# Antibody variants against a SnoaL-like domain-containing protein

The target, a SnoaL-like domain-containing protein from Sphingomonadales: MTDRYADKPFLRLLDSYVLDAIGHLDAANQQWLISAEPSFRHQFGGEGGWREIVRQRMQFPPGMDAAIVETWEKGRVRYREGTGEEADPVAFANTFVDTNFPH

The starting antibody Fv: VH: QVQLVQSGAEVKKPGASVKVSCKAFGYNLEDPFIHWVRQAPGQGLEWVGWILPKNGKTNYAQKFQGRVTMTRDTSISTAYMELSRLRSDDTAVYYCARDLFLSYSLDIWGQGTMVTVSS VL: DIQMTQSPSSVSASVGDRVTIACRASESISDDLNWYQQRPGKAPQLLIYAASRLLSGVPSRFSGSGSGTDFTLTINSLQPEDFATYYCQQGRRLPLTFGGGTKLEIK

Structure prediction before any mutation:
């Protein structure tokens, strides 16, 4: 069993950012992230909420959220067509982050 | 770190079969398609097919229908490609590669397995 | 099947040059075009997906453009490590198909 976030606290924020962009970050995780925002500002720097901390540290361009959504929707359709099943948004987020954001 | 590691080189006679393995490290071998692509010596790249490790569904290029079987064992994070009734023109390096979930783009490749078919 | 045609098949260039490689699809593939670099004896490596999106860790001297049927890969200011074979590949429909490759050699 692999702990994906062991010794990688920013990775949890990156995954959550992608999940939130595609509408699949659950309410419990959203609440936890919000409550931890002062700790994130201390640990990673930046201003504002946890999403803004991610954008600033990663230097995301203005169209990043739209690019994430477009990538998800295109692939979700292909996954359903090829398999007959719905794509797992957590698997997508992990893959997208691992591929596009070295960490 | 994400990595695909393939089984070693094979020498086969015409008419035999070969089974190449592809073991995943650093991610869960379930949701991304695993593709197989081959490259004959000095030649370009040719898609063989894909498997979805989660449920074992496959899609094969028409050229290989009836001769290729792709399987997986998720308990050991390993995908397999078996090619039967080998011919000399099946001599190639066979790669496994991970689909970048949404694009039919191949972002992580195994090191390749040379399969030589000779009399 | 969608045929992918690359040109040129080879090119000689010097360190510091700009090189452009073309790829044409036999039918529209929208932006579902990928570029790979393959060094001798190594597996291909993805450089660009969705025609123009640079994979993380790929140097910014690489860029891709195009949509529909005509695509280009541009390498600005060639470095010694860029001498390799480059392949385009369409991801629009199965079977996935690759261009014939462009070998980039030192002049």
């Amino acid at each position: 069993m692999t702990d994906r976030y062991a010794d990688k606290p920013f990775l949890r924020l990156l995954d959550s950012y992608v999940l939130d962009a595609i509408g699949h970050l659950d309410a419990a995780n959203q609440q936890w992230l919000i409550s931890a925002e002062p700790s994130f500002r201390h640990q990673f720097g930046g201003e504002g909420g946890w999403r803004e901390i991610v954008r600033q540290r990663m230097q995301f361009p203005p169209g990043m959220d739209a690019a994430i959504v477009e990538t998800w929707e295109k692939g979700r359709v292909r996954y359903r067509e090829g398999t007959g099943e719905e794509a797992d948004p957590v698997a997508f987020a992990n893959t997208f982050v691992d591929t596009n954001f070295p960490h | 770190q994400v990595q695909l590691v393939q089984s070693g080189a094979e020498v086969k006679k015409p008419g035999a079969s070969v089974k190449v393995s592809c073991k995943a490290f650093g991610y869960n071998l379930e949701d991304p398609f695993i593709h197989w692509v081959r490259q004959a010596p000095g030649q370009g790249l040719e898609w063989v097919g894909w498997i979805l490790p989660k449920n074992g569904k496959t899609n094969y290029a028409q050229k290989f229908q009836g001769r290729v079987t792709m399987t997986r064992d998720t308990s050991i994070s390993t995908a397999y490609m078996e090619l039967s009734r080998l011919r000399s023109d099946d001599t190639a390096v066979y790669y496994c590669a991970r689909d970048l979930f949404l694009s039919y783009s191949l972002d992580i490749w195994g090191q390749g397995t040379m399969v030589t078919v000779s009399s | 099947d969608i045929q992918m045609t690359q040109s040129p098949s080879s090119v000689s260039a010097s360190v510091g040059d700009r090189v452009t490689i073309a790829c044409r699809a036999s039918e529209s593939i929208s932006d579902d075009l990928n570029w790979y670099q393959q060094r001798p004896g190594k597996a291909p490596q993805l450089l660009i997906y969705a025609a123009s999106r640079l994979l993380s860790g790929v140097p910014s001297r690489f860029s891709g453009s195009g949509s529909g049927t005509d695509f280009t890969l541009t390498i600005n200011s060639l470095q010694p490590e860029d001498f390799a074979t480059y392949y385009c590949q369409q991801g629009r429909r199965l079977p996935l198909t690759f261009g014939g490759g462009t070998k980039l050699e030192i002049k």

The site covered two helical stretches of the target, A67–T83 and A91–N100, and the loop between them. It offered charged side chains (E70, K74, R78), aromatic ones (Y79, F92, F96) and bare backbone at G75 and G82. Antibody residues are labelled heavy or light, and numbering is sequential along each chain. All structures and binding changes were computed, and none was measured experimentally.

## CDR-H3 and the light chain

Step 1 combined heavy L102→H in CDR-H3 with light D31→N in CDR-L1, and predicted binding was greatly improved. The leucine had lain against target W72, G75 and F92, whereas the histidine met G75 and Y79. Light D31 had formed a salt bridge with target K74 but sat near the negative E70, and neutral asparagine hydrogen-bonded to both. Relief of that repulsion plausibly helped, though the two effects could not be separated. Both substitutions entered the parent sequence, the running best on which each step was built.

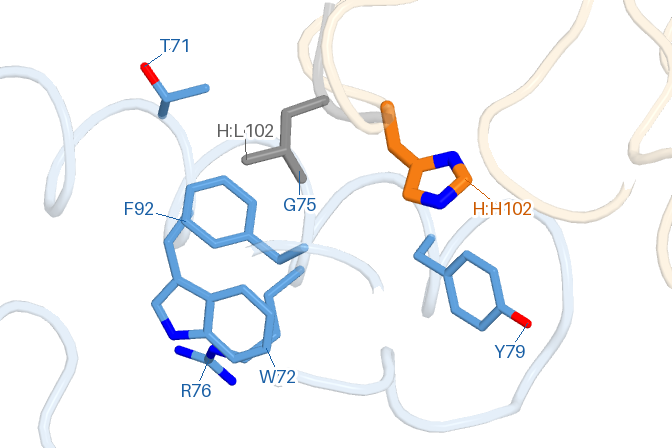
Heavy L102→H, with the old side chain gray, the new one orange, and target T71, W72, G75, R76, Y79 and F92 blue. Dashes in these pictures mark polar contacts in a single prediction; the text counts only contacts that most of the models share.

In step 2, light D32→Y with light R92→W reduced predicted binding. The tyrosine rested against target K74 but gave up the aspartate's salt bridges to K74 and R78. In CDR-L3, a new backbone hydrogen bond from light W92 to target R78 apparently did not compensate.

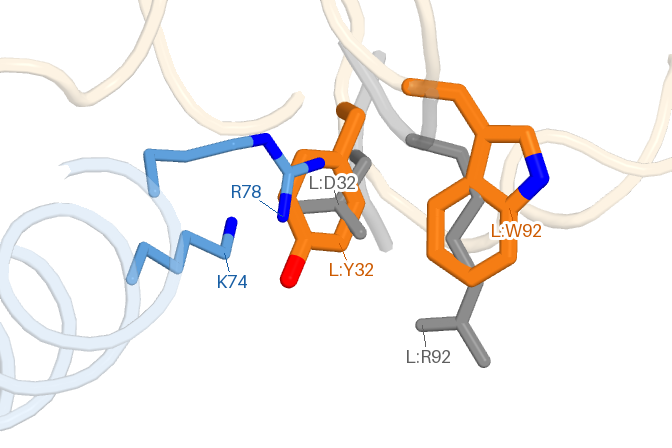
Light D32→Y and R92→W beside target K74 and R78.

Step 3 paired heavy H102→F with heavy S103→L, and predicted binding was reduced. Phenylalanine kept the contacts with target G75 and Y79, while leucine added packing against T71 and K74. Elsewhere, heavy R98 and D107 lost their contacts with target T99. Losing histidine's polar ring may have mattered, but the contacts did not settle the cause.

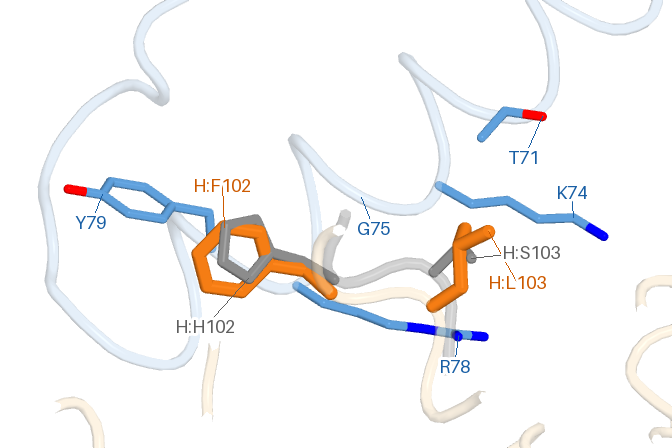
Heavy H102→F and S103→L with target T71, K74, G75, R78 and Y79.

The framework substitution light Y49→L, step 4, reduced predicted binding. The tyrosine had only grazed target A67, T71 and F96, and leucine made no lasting contact. The ring may have filled space at the interface or supported neighbouring loops.

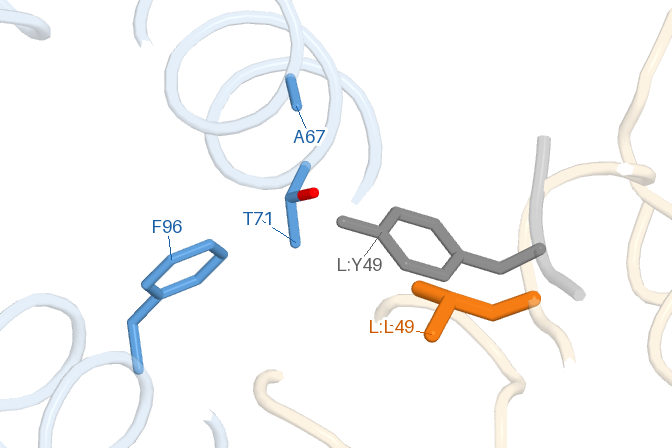
Light Y49→L near target A67, T71 and F96.

## CDR-H3 across the target helices

With heavy F101→Y and light N31→H in step 5, predicted binding was sharply reduced. The phenylalanine had contacted target W72, A87, A91 and F92; tyrosine lay against T71, F92, T95 and F96 and hydrogen-bonded to N100. Meanwhile, light H31 lost the asparagine's hydrogen bonds to target E70 and K74, a possible source of the penalty.

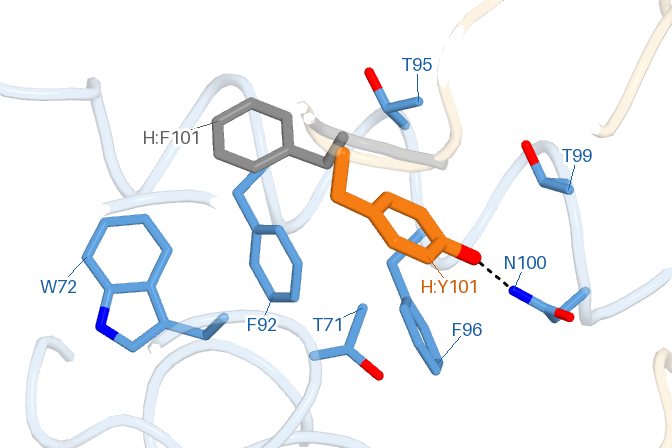
Heavy F101→Y among target T71, W72, F92, T95, F96, T99 and N100.

Step 6, heavy F101→M with light D32→N, reduced predicted binding. Methionine reached target T71, F92, T95 and F96, as tyrosine had, but made no bond to N100. Light N32 replaced the salt bridges to target K74 and R78 with hydrogen bonds. Together with step 2, this suggested that the basic pair preferred a negative partner.

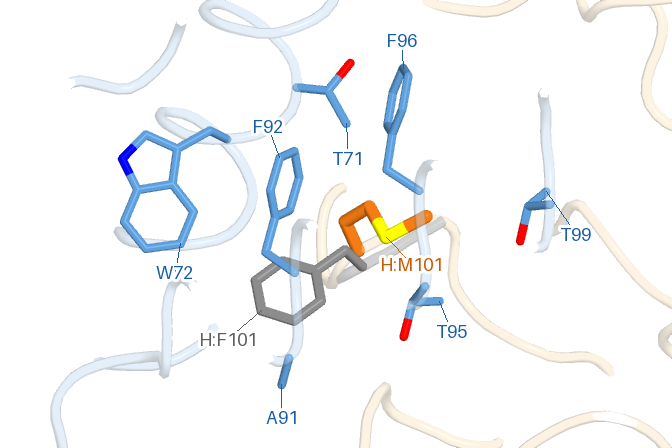
Heavy F101→M among target T71, W72, A91, F92, T95, F96 and T99.

Step 7 introduced heavy K54→W and heavy H102→L, and predicted binding was greatly reduced. The lysine, in CDR-H2, had brushed target Y79, and the histidine had covered G75 and Y79. The variant could not be placed reliably on the target, so there were no new contacts to interpret.

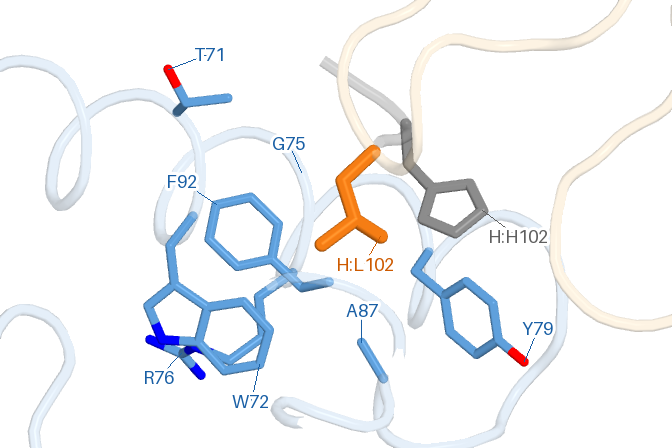
Heavy H102→L with target T71, W72, G75, R76, Y79, A87 and F92.

Step 8 combined heavy F101→Y with heavy S103→I, which improved predicted binding. Tyrosine again lay against target T71, F92, T95 and F96 and bonded to N100. Isoleucine kept serine's backbone hydrogen bond to target R78 and added nonpolar contact with T71 and K74. These gains apparently outweighed the lost hydrogen bonds from heavy R98 to target T99 and light S56 to target N100. The result also made light N31→H the likelier liability in step 5. Both new residues joined the parent sequence.

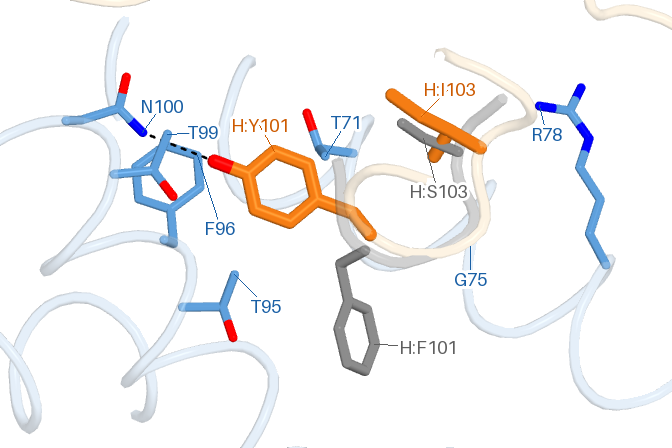
Heavy F101→Y and S103→I with target T71, G75, R78, T95, F96, T99 and N100.

In step 9, heavy E30→G and heavy H102→F strongly reduced predicted binding. Heavy position 30 had no persistent target contact either way, and phenylalanine met target G75 and Y79 just as histidine had, so the contacts did not explain the drop. Glycine may have loosened CDR-H1, or the larger, nonpolar ring may have fitted less well.

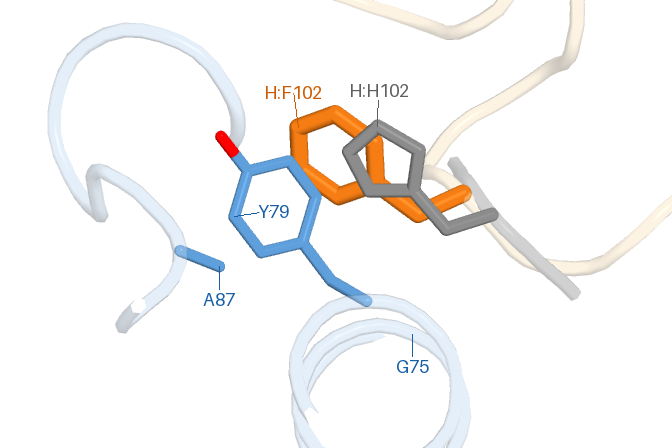
Heavy H102→F beside target G75, Y79 and A87.

## CDR-H2 and CDR-H1

Heavy W50→S was tried alone in step 10, and predicted binding was greatly reduced. This CDR-H2 tryptophan had lain over target G82, while serine made no stable contact. Glycine leaves a flat patch on a helix, which a broad ring was probably well suited to cover.

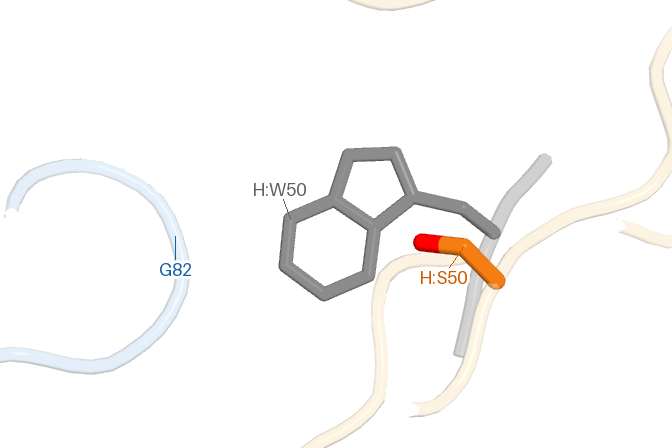
Heavy W50→S opposite target G82.

Step 11, heavy L29→F in CDR-H1, improved predicted binding. Neither residue engaged the target consistently, so the effect was presumably indirect, perhaps through packing beneath the loop. Target R78 also switched its hydrogen bond from the backbone of heavy I103 to that of light G91. The substitution was carried into the parent sequence.

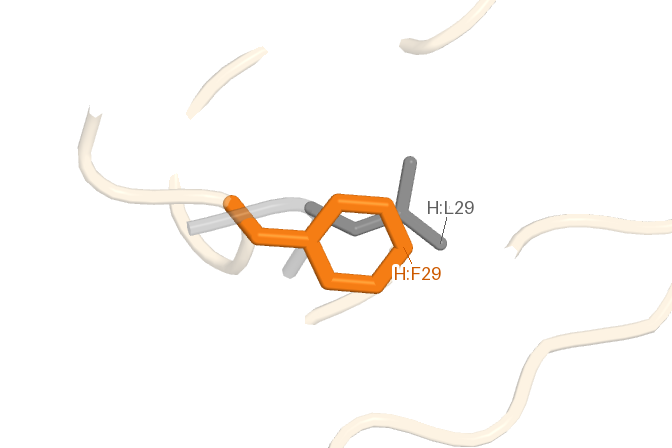
Heavy L29→F, with no target residue close enough to be drawn.

When step 12 introduced heavy F33→R and heavy R98→E, predicted binding was reduced. Heavy position 33 traded aromatic packing against target Y79 for a hydrogen bond to the R78 backbone, and heavy position 98 lost its glancing contact with target T95 and T99. Losing the ring was a plausible cost, though the charge reversal could also have contributed.

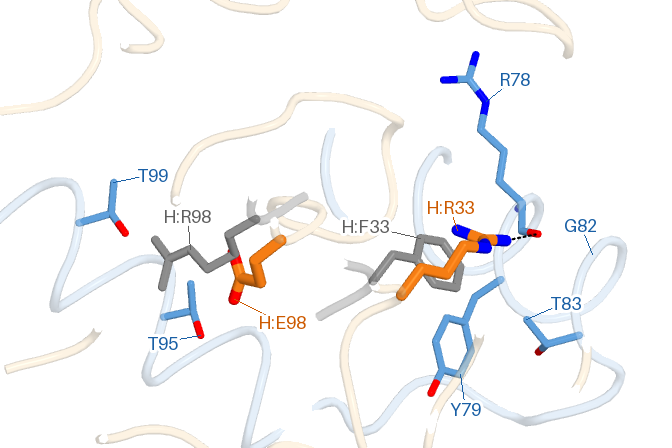
Heavy F33→R and R98→E with target R78, Y79, G82, T83, T95 and T99.

Heavy N55→T in step 13 left predicted binding essentially unchanged and was not kept. The asparagine had only skimmed target E85, and threonine made no regular contact, suggesting that this edge of CDR-H2 contributed little.

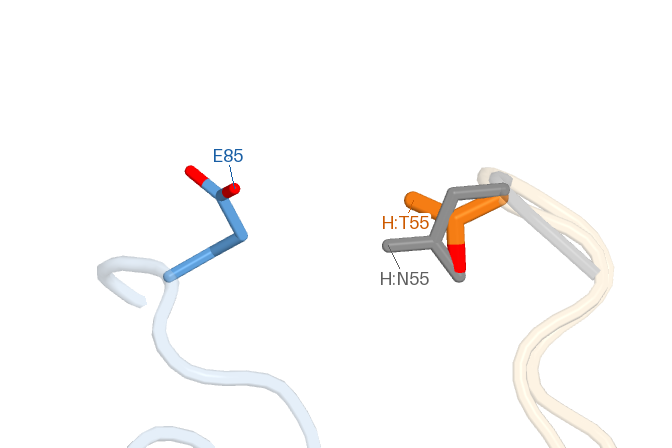
Heavy N55→T near target E85.

## Along target A91–N100

In step 14, heavy Y101→P sharply reduced predicted binding. Proline retained contact with target T95 but lost T71, F92, F96 and the hydrogen bond to N100. It probably left this surface underfilled and may also have constrained the CDR-H3 backbone.

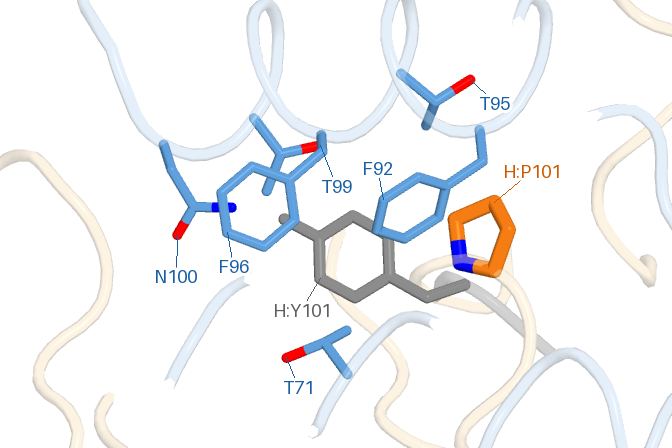
Heavy Y101→P among target T71, F92, T95, F96, T99 and N100.

After heavy N28→S in step 15, predicted binding was about unchanged, and the parent sequence stood. Serine lost a marginal CDR-H1 contact with target A91, which seemed dispensable.

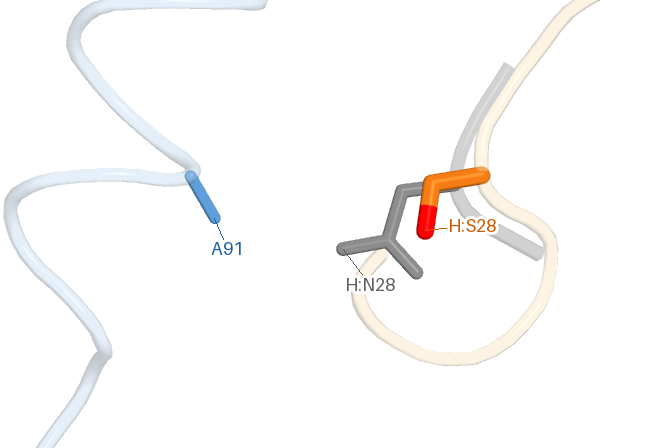
Heavy N28→S near target A91.

## The whole interface

The best design overall came from step 11, with predicted binding greatly improved over the start. It carried heavy L29→F, F101→Y, L102→H and S103→I, together with light D31→N.

Its sequence: VH: QVQLVQSGAEVKKPGASVKVSCKAFGYNFEDPFIHWVRQAPGQGLEWVGWILPKNGKTNYAQKFQGRVTMTRDTSISTAYMELSRLRSDDTAVYYCARDLYHIYSLDIWGQGTMVTVSS VL: DIQMTQSPSSVSASVGDRVTIACRASESISNDLNWYQQRPGKAPQLLIYAASRLLSGVPSRFSGSGSGTDFTLTINSLQPEDFATYYCQQGRRLPLTFGGGTKLEIK

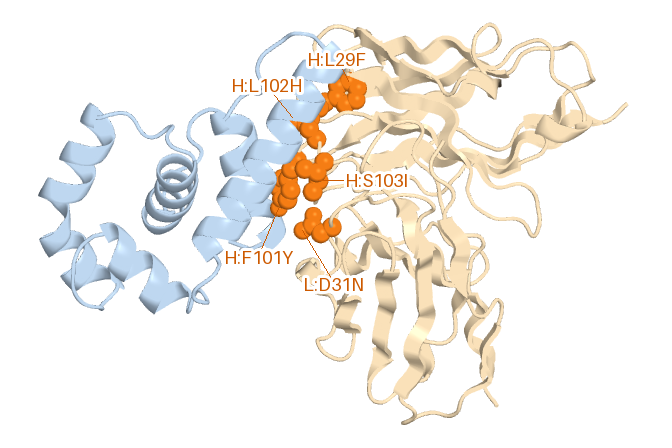
The final complex, with the target pale blue, the antibody pale orange and side chains that differ from the start as orange spheres.

At the centre of the site, the predictions favored tyrosine at heavy 101, packing against target F92 and F96 while bonding to N100. Beside it they favored histidine at heavy 102 over target G75 and Y79, and isoleucine at heavy 103 against target T71 and K74. The charged patch suited a neutral hydrogen-bonding residue at light 31, between target E70 and K74, and an acid at light 32, facing target K74 and R78. Most of these preferences were inferred from paired substitutions.

Single substitutions supported aromatic residues at heavy 50 over target G82, at light 49 and, without direct contact, at heavy 29, while heavy 28 and 55 tolerated small polar replacements. The predictions argued against proline at heavy 101 and a small residue at heavy 50 and, less directly, against a purely nonpolar residue at heavy 102 or loss of the charge at light 32.